A single tryptophan stands out in this binding site, on a helix near a stretch of aliphatic side chains with acidic residues and arginines around it. The target is a hydrogenase accessory protein from an unclassified Sinorhizobium, or possibly one domain of it, and the binder is a helical miniprotein of 93 residues. The structures and binding effects here are a prediction model's presumably sensible estimates, and none has been measured.

Target sequence: MPSAVVRALSERVRLPVVDETNIDVFLASTTGEPVNAVLFFTGDPSQRPEVDDVAVILPELLRLFRGRLRGAVVRRTAEDKLKTRFNVVVMPSLVVTWRDQLVGVLGNVRDWSEYIEKIGACLAPDAPVVVPSGGPQVVMPVPAGEIVR

Starting binder: QKKDLKKLMKKLLKLFKKLLKDYGHYHPGSRRYSLLKFLYDRFAKRKEEEDEDDDDEDEDDEEEYIYEALKALIKRLKKIMKAIEKKSKKKKQ

Structure prediction before any mutation:
């Protein structure tokens, strides 16, 4: 059972809850939506009550990065199925993506300046994406068509 | 009922501030202190702004979220501070 503050993320802050059935739809960017997302892997609150610290910070991060970052909470029952895809080793974790590609993982509770610094780096136009295992890594400047005018 | 929540929020913010000050005395450079201090400042600032305008329905959901957040943080800080106080009493010997 998620904690009260984690439940409030979906109930009051209105963050989507994602699992293996809908995550690719969520990660796909539509016109007008940011291409970067953050996924909150919560873990077991009875073992890691510090999950609530991350739950409290997440809406503030989304406010800071408004227009550049979308957020979702990963359903507890889907966490084990999705953790390997996103290189999640410890929970709680915030996972940053570019569309369906992994860009970075922030495990454990961190201070505010570390969240800003690391997430901001993940949102940089030249941030590398992590190629799924086995494939050659292609570093392409995706915003090559979005030139400095 | 909205008036009752506003009163409770003020009490929770005061309690959170007190616990945070005590925690910061023992752990002034910690990641947790830095995070919690930032959260307190943000919640206190928003509470001040809400007193000026409270006809926004998004504000009600926000207030309920902050209420749940403060309760969770206070509960954790009380537990942490209790453990610190036990350790302090032992060292006093």

The starting design meets the target with its second and third helices. From the second, Leu35, Phe38 and Leu39 cover the target's Val56, Ile57 and Trp112. From the third, Tyr65 lies among the target's Val5, Ala8, Leu9, Val13 and Pro59. Salt bridges surround these contacts. Every swap is made in the binder, and each variant is built on and compared with the best design so far, called the reference.

The first variant changes arginine 31 to asparagine and tyrosine 65 to tryptophan, and is expected to enhance affinity. Arg31 forms a salt bridge with the target's Glu114; the shorter Asn31 instead settles against the target loop from Val109 to Asp111, hydrogen bonding to the Val109 backbone. Trp65 gives up the tyrosine's hydrogen bonds to the backbone of target Ala55 and Val56, but packs against both while keeping the other hydrophobic neighbors. Either swap could supply the gain, and both enter the reference.

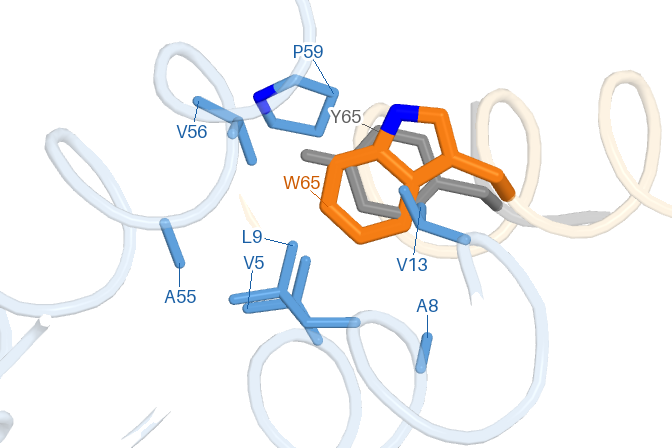
Tyrosine 65 to tryptophan, with the old side chain in gray, the new one in orange and target residues, including Val5, Leu9, Val13 and Pro59, in blue. Here and below, any dashes link polar atoms that lie close in one sampled model; some don't hold up in repeat predictions, and the text doesn't count them.

With glutamate 62 to serine and arginine 76 to phenylalanine, the design underperforms badly in silico. Glu62 pairs with the target's Arg63, while Arg76, on the same helix, pairs with target Asp53 and hydrogen bonds to the Pro49 backbone. Neither replacement holds a steady contact. An aromatic ring seems a poor match for the acidic patch facing position 76, although the two losses cannot be separated.

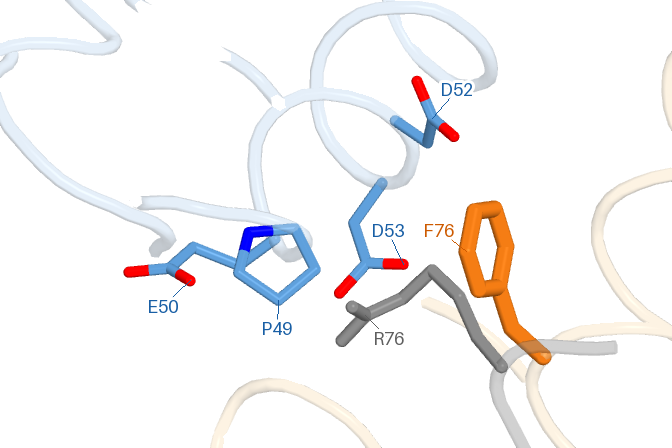
Arginine 76 to phenylalanine, with target Pro49, Glu50, Asp52 and Asp53.

Changing leucine 39 to phenylalanine and tryptophan 65 to tyrosine is expected to reduce affinity. Phe39 keeps the leucine's contact with target Val56 but loses Ile57. Tyr65 recovers its backbone hydrogen bonds at the expense of packing on target Ala55 and Val56. Both swaps give up some nonpolar contact, so either might be responsible, and the reference stands.

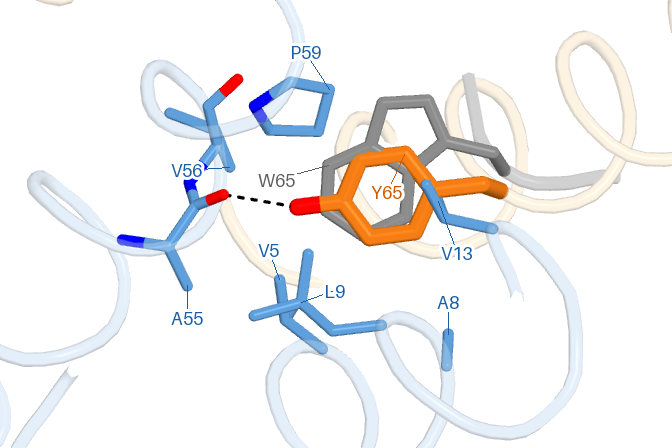
Tryptophan 65 to tyrosine, among target Val5, Leu9, Val13, Ala55, Val56 and Pro59.

Arginine 42 to lysine, paired with tryptophan 65 to phenylalanine, also underperforms in silico. Lys42 preserves the salt bridge to the target's Glu60 and no longer sits close to the like-charged Arg63, which looks harmless. Phe65, however, does not reach target Ala55 and Val56 as the tryptophan does. Incomplete coverage of this hydrophobic patch is the likelier cause.

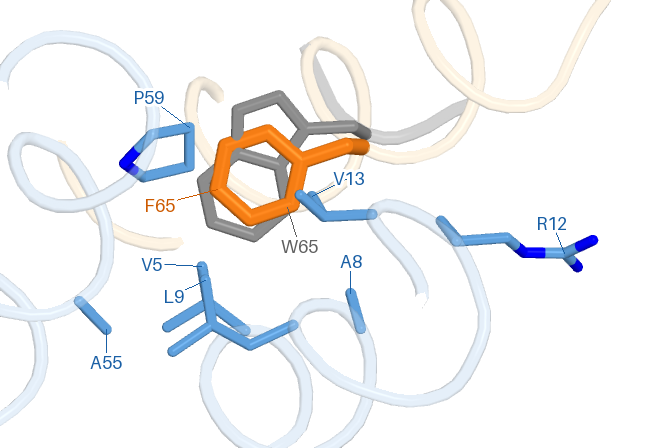
Tryptophan 65 to phenylalanine, with target Val5, Ala8, Leu9, Val13 and Pro59.

A drop in affinity is predicted for arginine 42 to leucine together with glutamate 62 to leucine. Leu42 still rests against the target's Glu60 but cannot pair with its charge, and Leu62 only grazes Glu60 and Arg63. The neighboring opposite charges on the target thus lose their partners, and nonpolar contact apparently does not compensate.

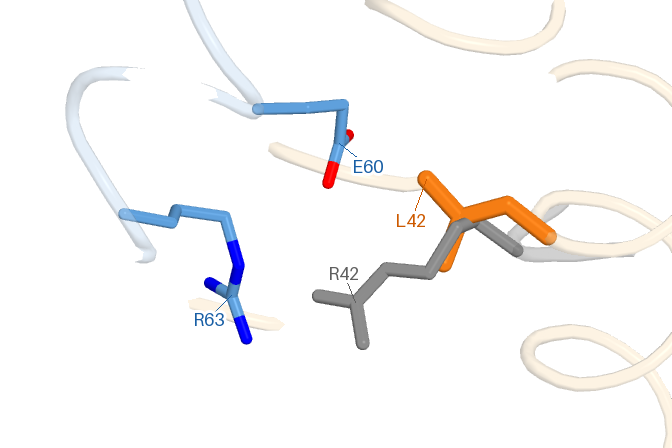
Arginine 42 to leucine, beside target Glu60 and Arg63.

The variant carrying leucine 35 to arginine and glutamate 62 to tyrosine falls far below the reference in silico. The model cannot place it reliably, so only the old contacts offer clues. Leu35 nestles among the target's Asp53, Ile57, Trp112 and Tyr115, a largely hydrophobic setting where burying a charge would probably be costly. The tyrosine also removes the charge that pairs with target Arg63.

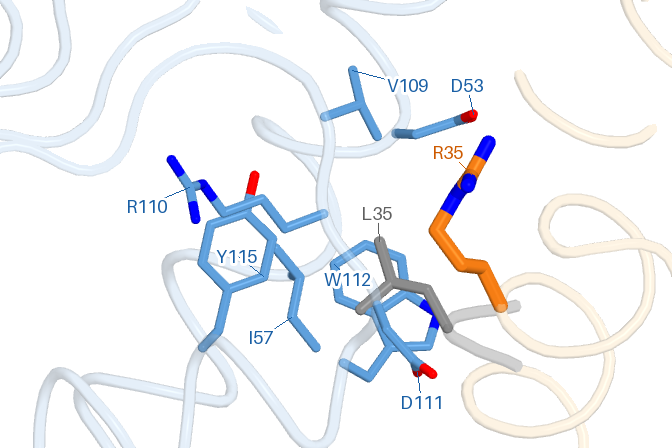
Leucine 35 to arginine, with target Asp53, Ile57, Trp112 and Tyr115.

Leucine 35 to aspartate with tryptophan 65 to glutamine is expected to reduce affinity sharply. Again no trustworthy binding arrangement emerges. Two extensively packed hydrophobic residues become polar at once, and the aspartate would bring a negative charge near the target's own Asp53. Either change could plausibly undo the interface.

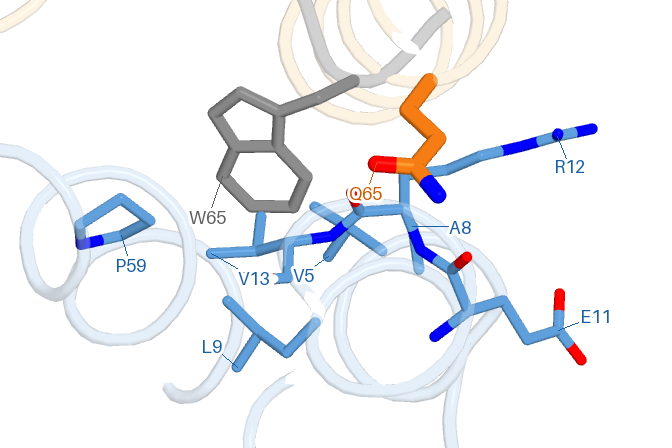
Tryptophan 65 to glutamine, with the variant laid onto the earlier design's pose near target Val5, Leu9, Val13 and Pro59.

Two conservative swaps, leucine 35 to methionine and glutamate 64 to aspartate, underperform in silico. Asp64 stays against the target's Arg12 and forms a salt bridge with it. Met35 keeps only Ile57 of the leucine's target partners, and nearby Asn31 loses its hydrogen bond to the Val109 backbone. This suggests that position 35 needs leucine's branched shape as well as its hydrophobicity.

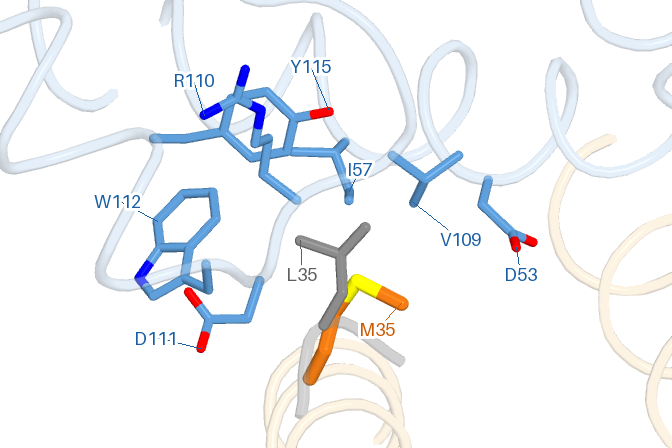
Leucine 35 to methionine, with target Ile57, Trp112, Tyr115 and the loop from Val109 to Asp111.

Leucine 39 to phenylalanine, this time with isoleucine 80 to leucine, outperforms the reference in silico. Phe39 again touches target Val56 without Ile57, and neither residue at position 80 has a steady contact. The gains appear elsewhere on the second helix, where Asn31 and Ser34 hydrogen bond to the backbone of target Asp111 and Trp112, respectively. Perhaps the helix seats better, though neither swap can be credited alone. Both are carried forward, and Tyr65 now looks the likelier liability in the earlier Phe39 variant.

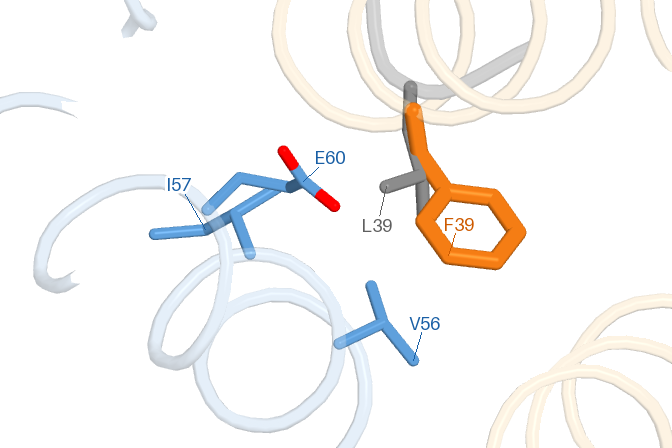
Leucine 39 to phenylalanine, beside target Val56, Ile57 and Glu60.

A large loss of affinity is predicted for arginine 46 to leucine with tryptophan 65 to tyrosine. Leu46 removes a positive charge near the target's Arg63 and makes no lasting contact. Tyr65 forms its backbone hydrogen bonds but no longer packs on target Val5, Leu9, Ala55 or Val56, and Asn31 slips from Val109 and Arg110. The pattern again suggests that broad packing at position 65 is worth more than those hydrogen bonds.

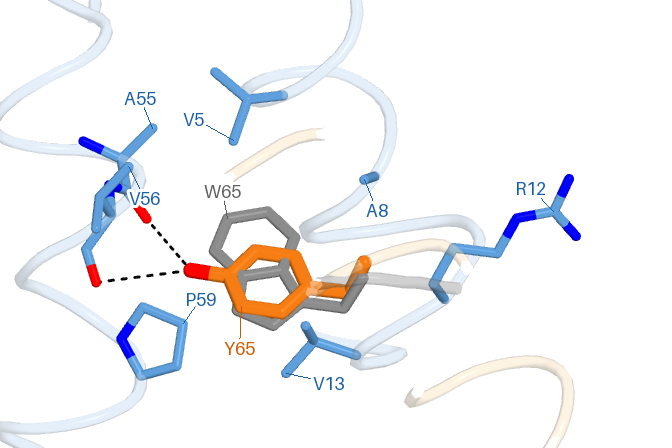
Tryptophan 65 to tyrosine, with target Val5, Ala8, Val13, Ala55, Val56 and Pro59.

Combining glutamate 64 to aspartate with alanine 72 to tryptophan underperforms severely in silico. The complex is too uncertain for new contacts to be read. Ala72 just brushes the target's Val5 and Asp52, which might look like room for a larger residue, but a tryptophan may instead wedge the surfaces apart. Asp64 is the weaker suspect, since an earlier variant accommodates it beside target Arg12.

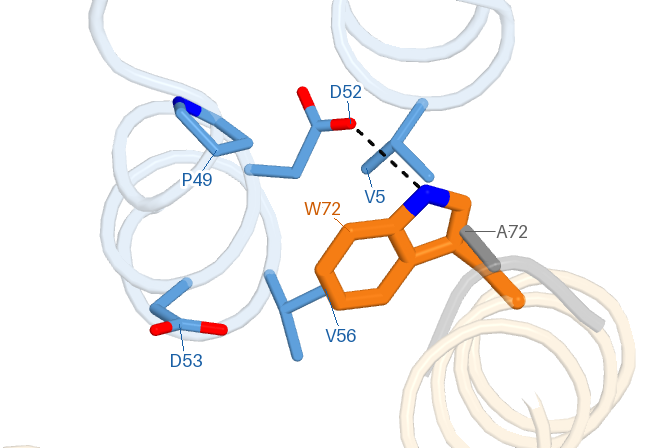
Alanine 72 to tryptophan, with target Val5, Pro49, Asp52, Asp53 and Val56.

Arginine 32 to threonine and arginine 46 to asparagine are together expected to enhance affinity. Thr32 replaces a salt bridge to the target's Asp53 with a short-range hydrogen bond, and binder Leu36 now packs on that aspartate too. Asn46 has no steady partner, but it removes a likely repulsion from target Arg63. Leu46 does so too in a much poorer variant, so that relief guarantees nothing. Both swaps join the reference.

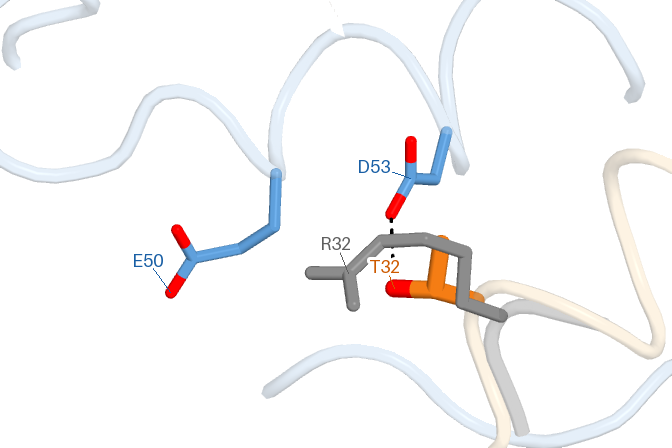
Arginine 32 to threonine, near target Glu50 and Asp53.

Proline 28 to valine with leucine 36 to tyrosine is predicted to weaken binding greatly. The model finds no convincing placement for this variant. Pro28 has no steady target contact but may shape the loop before the second helix. Leu36 lies against the target's Asp53, where a bulkier ring could crowd the neighboring contacts.

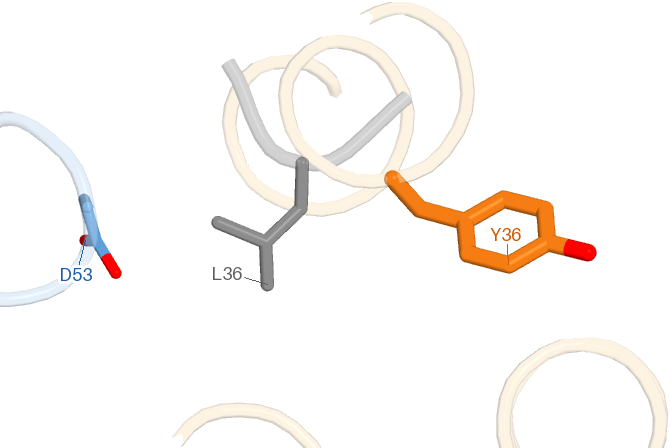
Leucine 36 to tyrosine, with the variant laid onto the earlier design's pose beside target Asp53.

Glutamate 64 to phenylalanine and lysine 79 to glutamine leave predicted affinity essentially unchanged. Phe64 loses the salt bridge to the target's Arg12 but still packs against it, as aromatic rings often do with arginine. Position 79 stays free of steady contacts. The salt bridge seems replaceable in this setting, but with no gain the reference is kept.

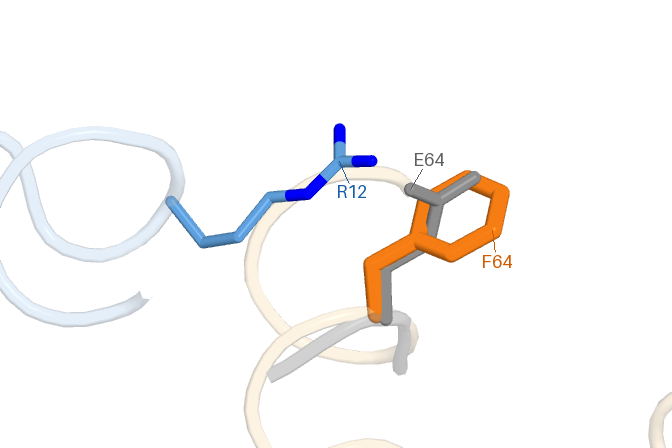
Glutamate 64 to phenylalanine, beside target Arg12.

When glutamine 1 to methionine accompanies glutamate 64 to phenylalanine, the design underperforms by a wide margin in silico. Phe64 again rests on target Arg12, and neither terminal residue engages the target. Binder Thr32 loses its packing on Asp53, and Ser34 its hydrogen bond to the Trp112 backbone. The swapped residues' own contacts do not explain so large a drop.

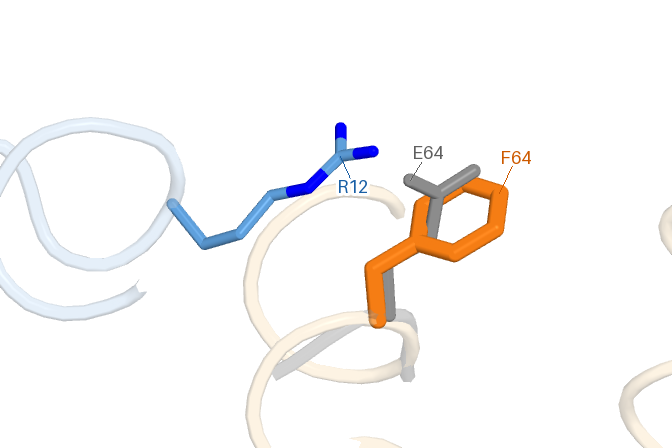
Glutamate 64 to phenylalanine, shown with target Arg12.

Leucine 36 to tyrosine plus glutamate 64 to phenylalanine is expected to reduce affinity steeply. No dependable pose is found. Both variants containing Tyr36 share this problem, whereas the other Phe64 variants still dock. Crowding near the target's Asp53 is therefore a reasonable inference, although the tyrosine is never tested alone.

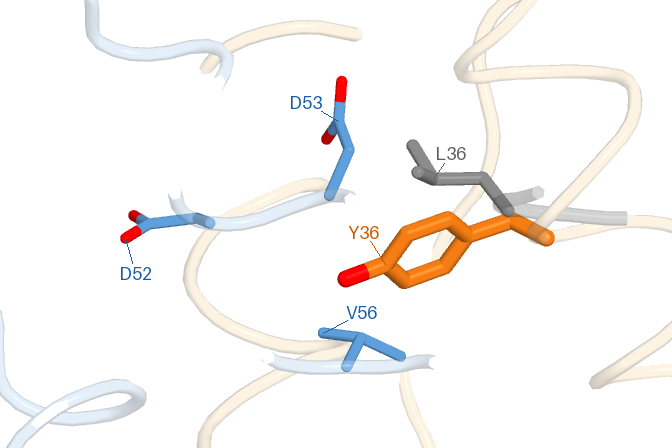
Leucine 36 to tyrosine, with target Asp52, Asp53 and Val56.

Lysine 18 to glutamate with glutamine 93 to asparagine substantially underperforms in silico. Neither position, one in the first helix and one at the chain's end, holds a target contact before or after. Binder Trp65 loses its packing on target Ala55, and Arg76 on Pro49, but these shifts hardly account for the result. The charge reversal might disturb the binder's own fold.

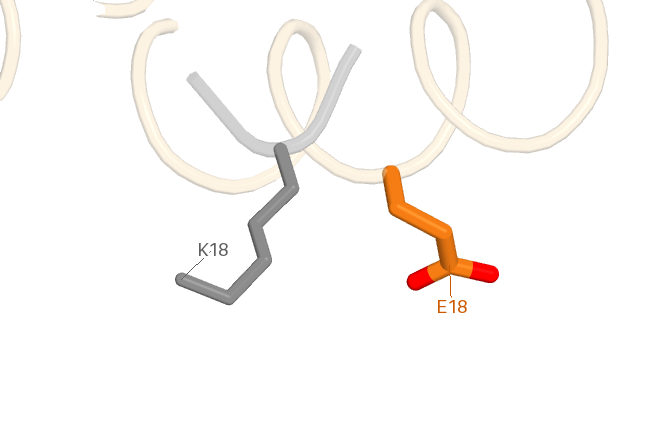
Lysine 18 to glutamate, with no target residue close enough to be drawn.

The best design overall is the reference established by the Thr32 and Asn46 swaps, which also carries Asn31, Phe39, Trp65 and Leu80. It far outperforms the starting design in silico, and its interface is modelled with confidence.

Final binder: QKKDLKKLMKKLLKLFKKLLKDYGHYHPGSNTYSLLKFFYDRFAKNKEEEDEDDDDEDEDDEEEWIYEALKALIKRLKKLMKAIEKKSKKKKQ

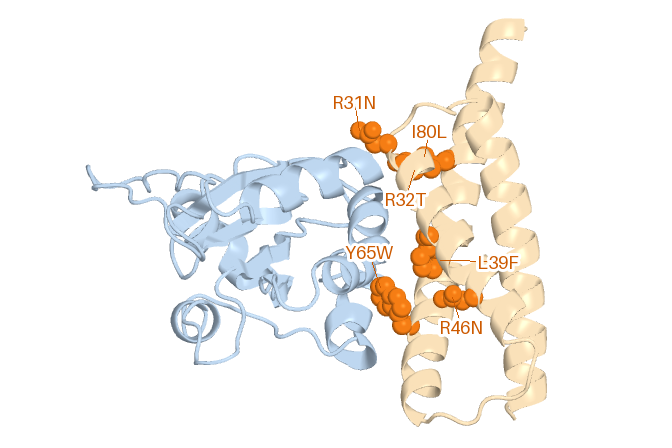
The whole final complex, with the target in pale blue, the binder in pale orange and the side chains that differ from the start as orange spheres.

For this target, the predictions favor two well-fitted hydrophobic anchors. Binder position 65 is best served by tryptophan, spanning the target's Val5, Ala8, Leu9, Val13, Ala55, Val56 and Pro59. Position 35 is best served by leucine, against Ile57, Trp112 and Tyr115. Binder Phe38 adds cover on Trp112, and Phe39 and Leu73 on Val56.

Around these anchors, the favored design uses short polar side chains: Asn31 and Ser34 reach the target backbone between Val109 and Trp112, and Thr32 reaches Asp53. It keeps complementary charges too, with binder Arg76 facing Asp53, Arg42 facing Glu60 and Glu64 facing Arg12, though the last appears more flexible. It also retains Glu62, since every variant replacing that residue underperforms, and leaves position 46 uncharged.

The predictions argue against charge at position 35, smaller or polar residues at 65, bulky rings at 36 and 72, and nonpolar replacements for the arginines at 42 and 76. These preferences are inferred from paired swaps, and even positions away from the interface cannot be assumed free to change.